Q: The target is a spore coat protein U domain-containing protein from Deinococcus, possibly just one domain of it.

Target sequence: MFRVPAILFALVLGQSSAQCVITQAQVDMPTYSALRATTGTLAVRIECRTPQDTARLWLEGPGLSATPDSTLSLTVYSAASRNVQGAAPLSLTIDQGLPLLNGLPVTGSQTLRFALIAQAGQWVPVGSYTQPLTLSLRPSLP

Starting nanobody: DVQLQASGGGSVQAGGSLRLSCVASQNLDGDWAMGWYRQVPGSQRERVALIAGDLPFYAGSVEGRFTISRDNAKNSIYLQMNNLKPEDSAVYYCRAKRNRAYWGQGTQVTVSS

Computed backbone of the complex, before any changes:
């Protein structure tokens, strides 16, 4: 029996391009346990007017940083510990997420799915871990 | 050290199927992200499929045609490849990662028109 932090993401849908829009964005992340890795999903549904329409998908917010292997690192603090000096954060990776920092190209309607992985061995305070992140579509302009 | 042995490659006509297998030298439980990558000469290796925990993830070009699965009792992962196309021709590599990544030897898949 183990005490575990709960991971909650707040996603804000930002601006959509004239040709494509985000119609759904969902994070599904189980309760974290330091005893084994926890895996979840970020799913983004994009609808475009034609199969040839293009846009770029961006993810922005605090705690994001580039890591090797096309991954994107995210550092999250609990709401209870955000202002507590020395409080340990929870780290996650977004597999294949690195292009989101520079605008991931999208052509036509699709659902994009990214693995969210919180590695085992993170001994963080019990509580809710919330990170405000913004997804947006921007035009593919020269 | 984790050693990975990939097998199951071969030649097949377009529309055919192949099943790749990758056997690990030790138990790889849910803490390991296991995946298949492929490489065409002159290109970078691309991820085809990943299984992390019990969740599968696929490259868009193979979604609906390929299925990754894990059998922990046999220390193995599999890639079922259906409706193969000539553009699926490549050397396929399995990969196991917890912190450091370990790679298997490649297995050639050739799909002819």
């Amino acid at each position: 029996m183990f005490r575990v932090p709960a991971i909650l993401f707040a996603l804000v849908l930002g601006q959509s391009s004239a040709q494509c829009v985000i119609t759904q964005a969902q994070v599904d992340m189980p309760t974290y346990s330091a005893l084994r890795a926890t895996t979840g999903t970020l799913a983004v549904r994009i609808e475009c007017r034609t199969p040839q329409d293009t846009a770029r998908l961006w993810l922005e917010g605090p705690g994001l940083s580039a890591t090797p292997d096309s991954t994107l690192s995210l550092t999250v603090y609990s709401a209870a510990s955000r202002n507590v000096q020395g409080a340990a954060p929870l780290s996650l990776t977004i597999d294949q997420g690195l292009p989101l920092l520079n605008g991931l190209p999208v052509t036509g309607s699709q659902t994009l799915r990214f693995a969210l992985i919180a590695q085992a061995g993170q001994w963080v305070p019990v509580g809710s871990y919330t990170q405000p992140l913004t997804l947006s579509l921007r035009p593919s302009l020269p | 050290d984790v050693q990975l042995q990939a097998s199951g490659g071969g030649s097949v006509q377009a529309g055919g199927s192949l099943r790749l297998s990758c056997v690990a030298s030790q138990n790889l439980d849910g803490d390991w992200a296991m995946g298949w990558y492929r490489q065409v000469p002159g290109s970078q290796r691309e991820r085809v499929a990943l299984i992390a925990g019990d969740l599968p993830f696929y490259a868009g070009s193979v979604e609906g045609r390929f299925t990754i699965s894990r059998d922990n009792a046999k220390n193995s992962i599999y890639l079922q490849m259906n409706n193969l196309k000539p553009e699926d021709s490549a050397v396929y590599y399995c990969r196991a990662k917890r912190n450091r990544a370990y790679w298997g030897q490649g297995t050639q898949v050739t799909v002819s028109s």

A: All structures here are models, and the effects on binding are estimates that no experiment has tested.

Q: What does R95I do? The binder's Arg95, in CDR3, only grazes the target's Asp69.

A: It is predicted to be very harmful, so the starting design remains the parent. The variant has no reliable bound arrangement. Isoleucine removes a positive charge near an acidic target residue, which may matter, though so faint a contact hardly explains so large a loss.

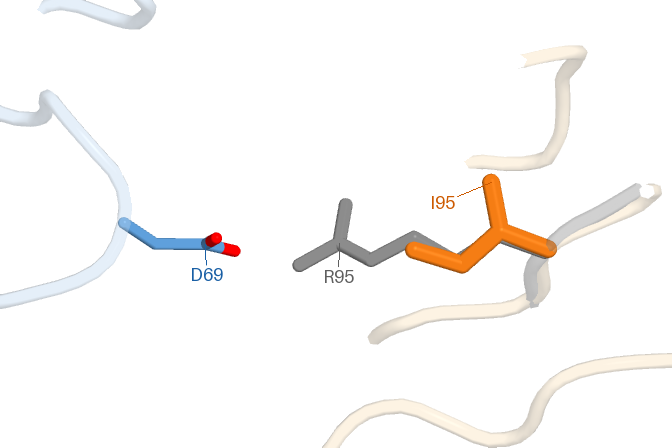
R95I overlaid on the parent's pose near target Asp69, with the old side chain gray, the new one orange and the target blue. The close-ups each come from a single predicted structure, whose polar contacts are dashed; only those that persist from model to model count as bonds in the text.

Q: In CDR2, Leu55 rests against the target's Thr39 and Gly40. How does L55V fare?

A: It ranks far worse than the parent and cannot be placed on the target with confidence. Valine is also hydrophobic, but it is a carbon shorter and branches closer to the backbone. It probably cannot reach the strand surface that leucine covers.

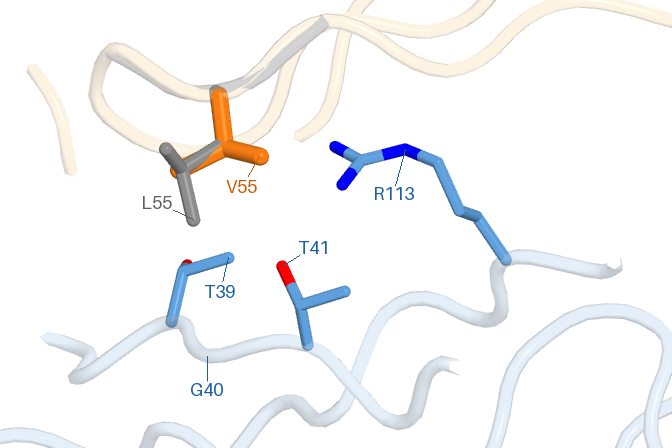
L55V on the parent's pose, with target Thr39, Gly40, Thr41 and Arg113.

Q: What about R95A, which puts a small side chain in place of the arginine near the target's Asp69?

A: The result is a large predicted loss, with no dependable pose. Alanine is unlikely to crowd anything, so isoleucine's branched shape is probably not the whole problem. Both edits seem to remove something arginine supplies, such as charge or reach.

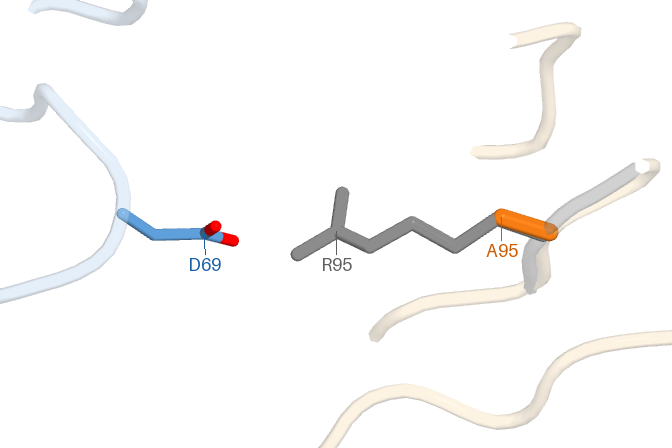
R95A superimposed on the parent's pose beside target Asp69.

Q: Leu50 in CDR2 lies against the target's Asp95. What happens with its isomer, in L50I?

A: The edit is expected to reduce affinity sharply, and the complex becomes too uncertain to assign contacts. Size and hydrophobicity hardly change, which points to shape. Branching next to the backbone may fit poorly against the target or among neighboring binder side chains.

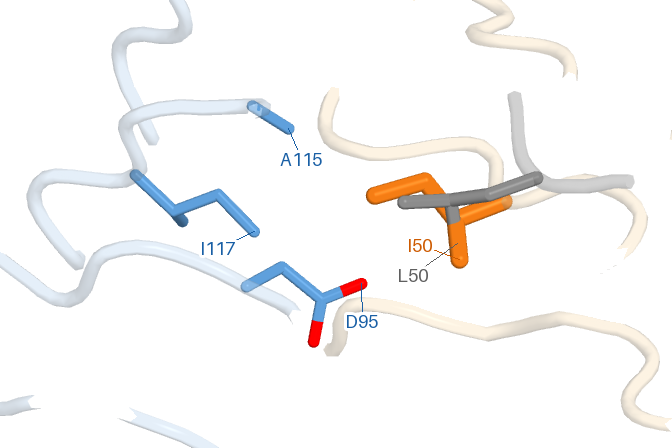
L50I with target Asp95, Ala115 and Ile117.

Q: And R95G, which removes the side chain that brushes the target's Asp69 altogether?

A: This variant also ranks far worse and lacks a convincing pose. Glycine may loosen the base of CDR3, but the simplest inference covering isoleucine, alanine and glycine is that the arginine itself is needed.

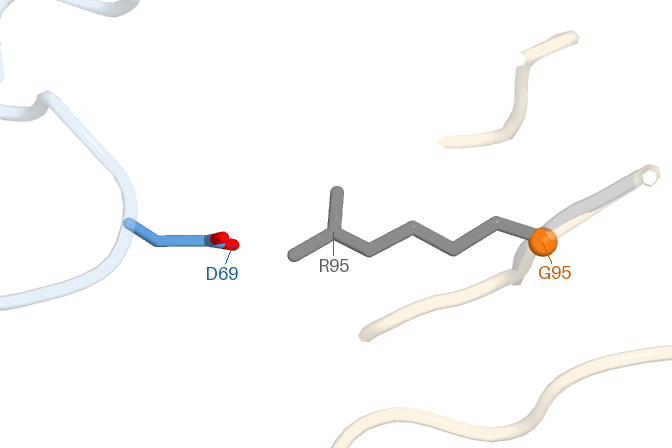
R95G placed on the parent's pose near target Asp69.

Q: Asp31 in CDR1 sits against the target's Arg36 and hydrogen bonds to the backbone of its Ala37. What does D31L do?

A: It is predicted to diminish binding greatly, and no clear binding mode emerges. Leucine has roughly aspartate's shape, but its side chain cannot accept a hydrogen bond. It also gives up a negative charge that probably suits the nearby arginine.

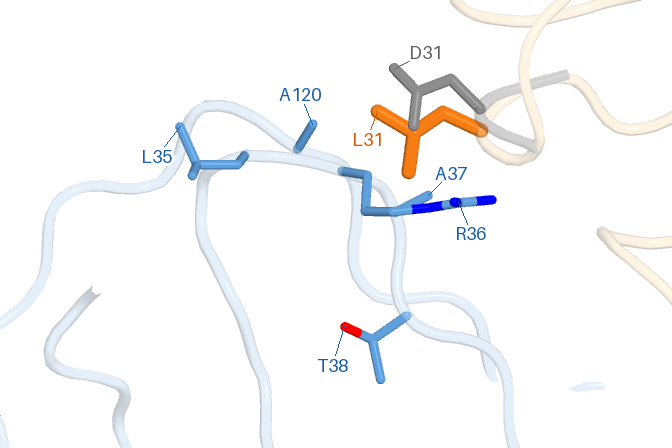
D31L on the parent's pose, with target Leu35, Arg36, Ala37, Thr38 and Ala120.

Q: D31E keeps that charge beside the target's Arg36 and Ala37. How does it compare?

A: It ranks far below the parent, again without a trustworthy pose. Charge alone therefore seems insufficient. Glutamate's extra methylene probably carries the carboxylate past the spot where it can bond to the target's backbone.

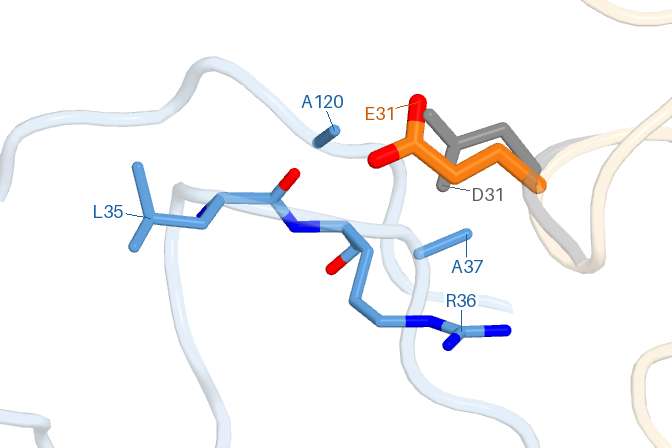
D31E overlaid on the parent's pose, with target Leu35, Arg36, Ala37 and Ala120.

Q: Gly53 in CDR2 makes only glancing contact with the target's Thr39. What comes of G53R?

A: A large loss is predicted, and the binder's placement becomes uncertain. There may be too little room for arginine, or the CDR2 turn may depend on backbone angles that glycine adopts most easily.

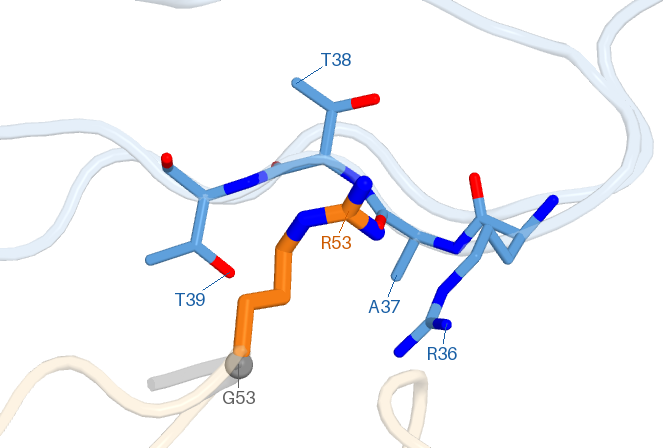
G53R on the parent's pose, with target Arg36, Ala37, Thr38 and Thr39.

Q: Phe57 in CDR2 lies across the target's Thr41, Phe114 and Ala115. What does adding a hydroxyl through F57Y do?

A: It is predicted to be strongly harmful, leaving no reliable contacts to describe. The ring probably fits closely against these strands, where a hydroxyl could clash or be buried without a hydrogen bond partner.

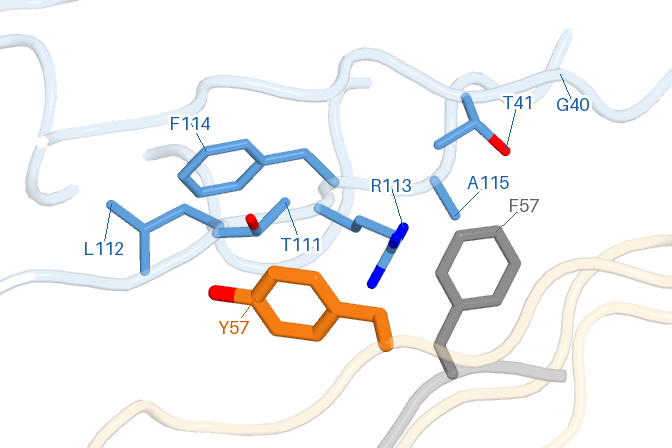
F57Y among target residues including Thr41, Arg113, Phe114 and Ala115.

Q: R98E reverses a charge in CDR3, where Arg98 just reaches the target's Gln119. What is the outcome?

A: Affinity is expected to fall steeply, and the variant finds no well-defined pose. The light contact says little about why. One possibility is that glutamate is repelled by the target's nearby Asp69, which pairs with the binder's Lys97 in the parent.

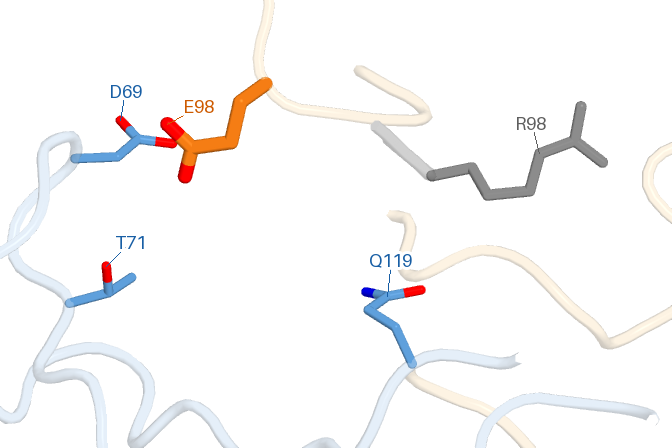
R98E superimposed on the parent's pose, with target Asp69, Thr71 and Gln119.

Q: How about D31V, a compact hydrophobic replacement for the aspartate that meets the target's Arg36 and Ala37?

A: It ranks far worse, with no credible docked arrangement. Together with leucine and glutamate, valine suggests that this position needs both a hydrogen bond acceptor and a short side chain to hold it in place.

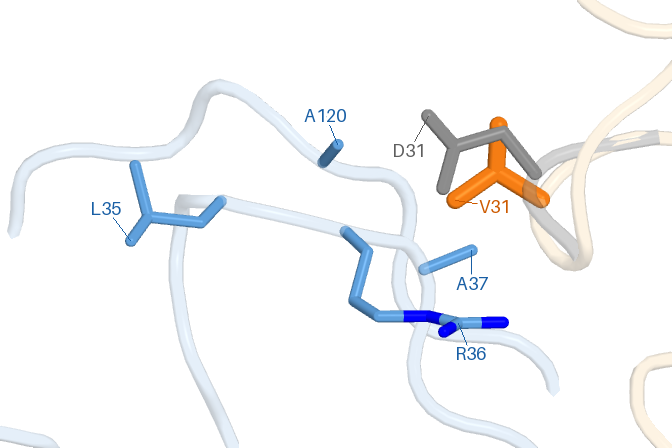
D31V on the parent's pose, with target Leu35, Arg36, Ala37 and Ala120.

Q: F57I puts an aliphatic side chain where the ring meets the target's Thr41, Phe114 and Ala115. How does that go?

A: It is another large predicted loss without a dependable pose, so the parent is still the starting design. Isoleucine probably cannot cover the same patch. Since tyrosine also fares badly, the site appears to favor a flat, wholly nonpolar ring.

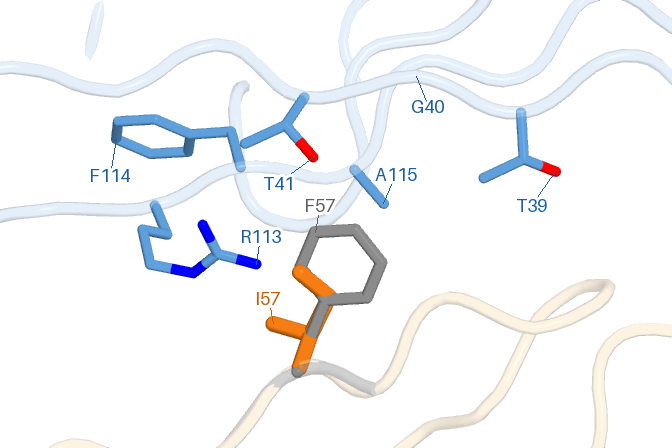
F57I on the parent's pose, with target residues including Thr41, Phe114 and Ala115.

Q: Ala33 in CDR1 has no consistent contact with the target. What does A33S do?

A: It is predicted to boost binding, and this variant becomes the parent. Ser33 only skims the target's Ile117, but contacts shift elsewhere. The binder's Arg95 gains a salt bridge to the target's Asp95. Framework Arg47 loses its own bridge to that aspartate and hydrogen bonds to the backbone of the target's Arg113, while the binder's Ala52 eases off the target's Thr39.

The gain may come from this resettling more than from serine's own contact. The new bridge also suggests a role for Arg95 that the starting model does not show.

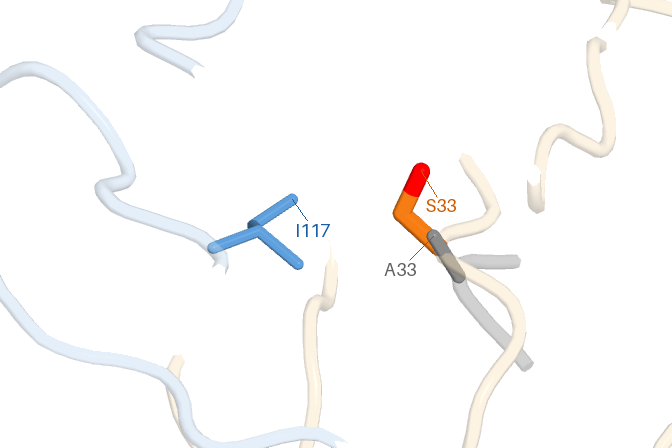
A33S beside target Ile117.

Q: With Ser33 in place, what does G53N do to the glycine that lightly meets the target's Thr39?

A: The variant ranks worse and is set aside. Yet Asn53 hydrogen bonds to the target's Ala37 backbone and to Thr39, and also presses against that threonine. The binder's Ala52 and Phe57 settle onto Thr39 too, while Phe57 loses contact with the target's Arg113.

Added contacts need not mean a better design. Both arginine and asparagine rank below glycine here, so a side chain may strain the turn or shift CDR2 unfavorably.

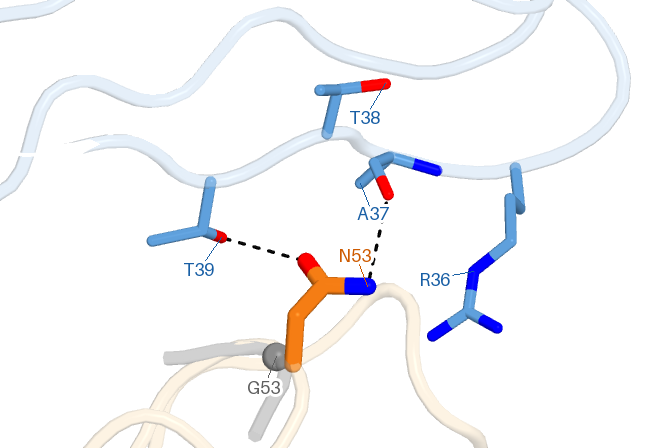
G53N with target Arg36, Ala37, Thr38 and Thr39.

Q: Pro56 lies between Leu55 and Phe57 in CDR2 and makes no lasting target contact. What about P56T?

A: This edit is predicted to be helpful, and it joins A33S in the parent. Thr56 makes no lasting target contact either, so the contacts do not explain the gain. Releasing proline's backbone constraint might let its two neighbors sit more comfortably.

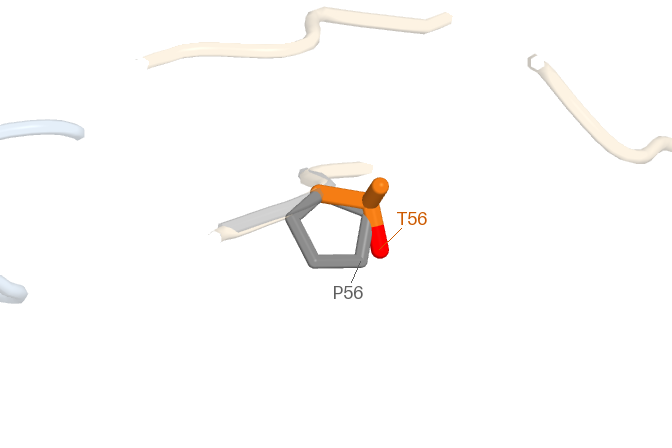
P56T, with no target residue close enough to be drawn.

Q: In this parent, Ala52 of CDR2 is in slight contact with the target's Thr39 and Ile117. How does A52N fare?

A: It is expected to reduce affinity greatly and is not kept. The variant has no reliable placement on the target. Asparagine is larger and more polar than alanine and may not fit the space between CDR2 and these strands.

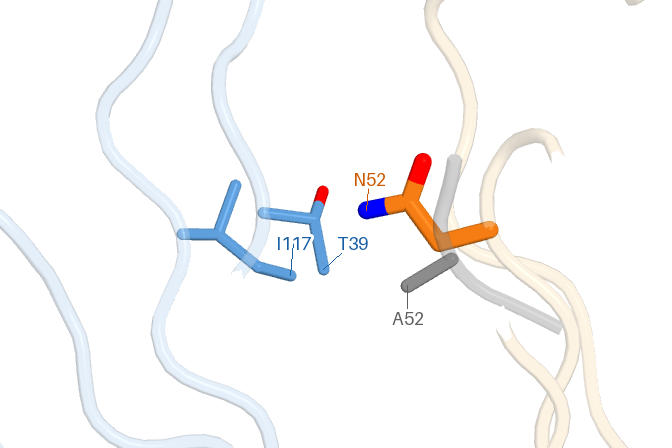
A52N overlaid on the parent's pose, with target Thr39 and Ile117.

Q: Which design is best overall?

A: It is A33S+P56T, which ranks far better than the start, although its predicted interface is only moderately confident.

Its sequence: DVQLQASGGGSVQAGGSLRLSCVASQNLDGDWSMGWYRQVPGSQRERVALIAGDLTFYAGSVEGRFTISRDNAKNSIYLQMNNLKPEDSAVYYCRAKRNRAYWGQGTQVTVSS

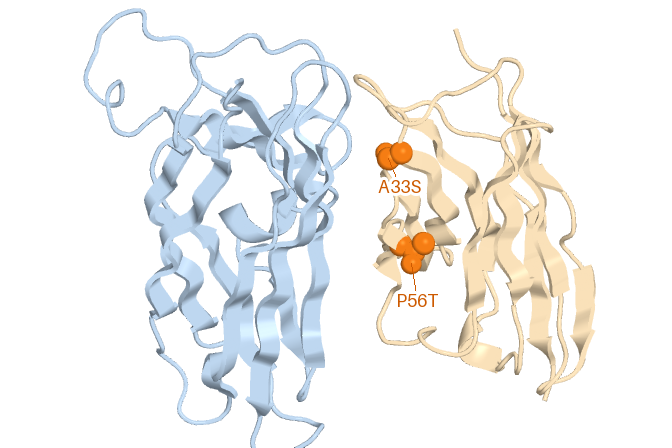
The whole final complex, with the target pale blue, the binder pale orange and the side chains changed by A33S+P56T as orange spheres.

Q: What does this target want from a binder?

A: The predictions favor closely fitted nonpolar side chains in CDR2. Leu55 covers the target's Thr39 and Gly40, Phe57 spans its Thr41, Arg113, Phe114 and Ala115, and Leu50 rests on its Asp95.

They also favor polar partners around that aspartate. In the final model, the binder's Arg95 and, once more, Arg47 form salt bridges to it, and framework Tyr37 adds a hydrogen bond. Arg47 and Tyr37 also lie against the target's Gln96. Among the target's loops, Ala37 bonds through its backbone to the binder's short Asp31, while Gln119 and Asp69 make backbone hydrogen bonds with the binder's Arg98 and Ala101, respectively.

The predictions argue against enlarging the binder's Ala52 or Gly53, removing Arg95 or making position 98 acidic. Even conservative swaps at binder positions 31, 50, 55 and 57 rank far worse. Both predicted gains, serine at 33 and threonine at 56, come at positions with little or no target contact and leave the main contacting side chains intact.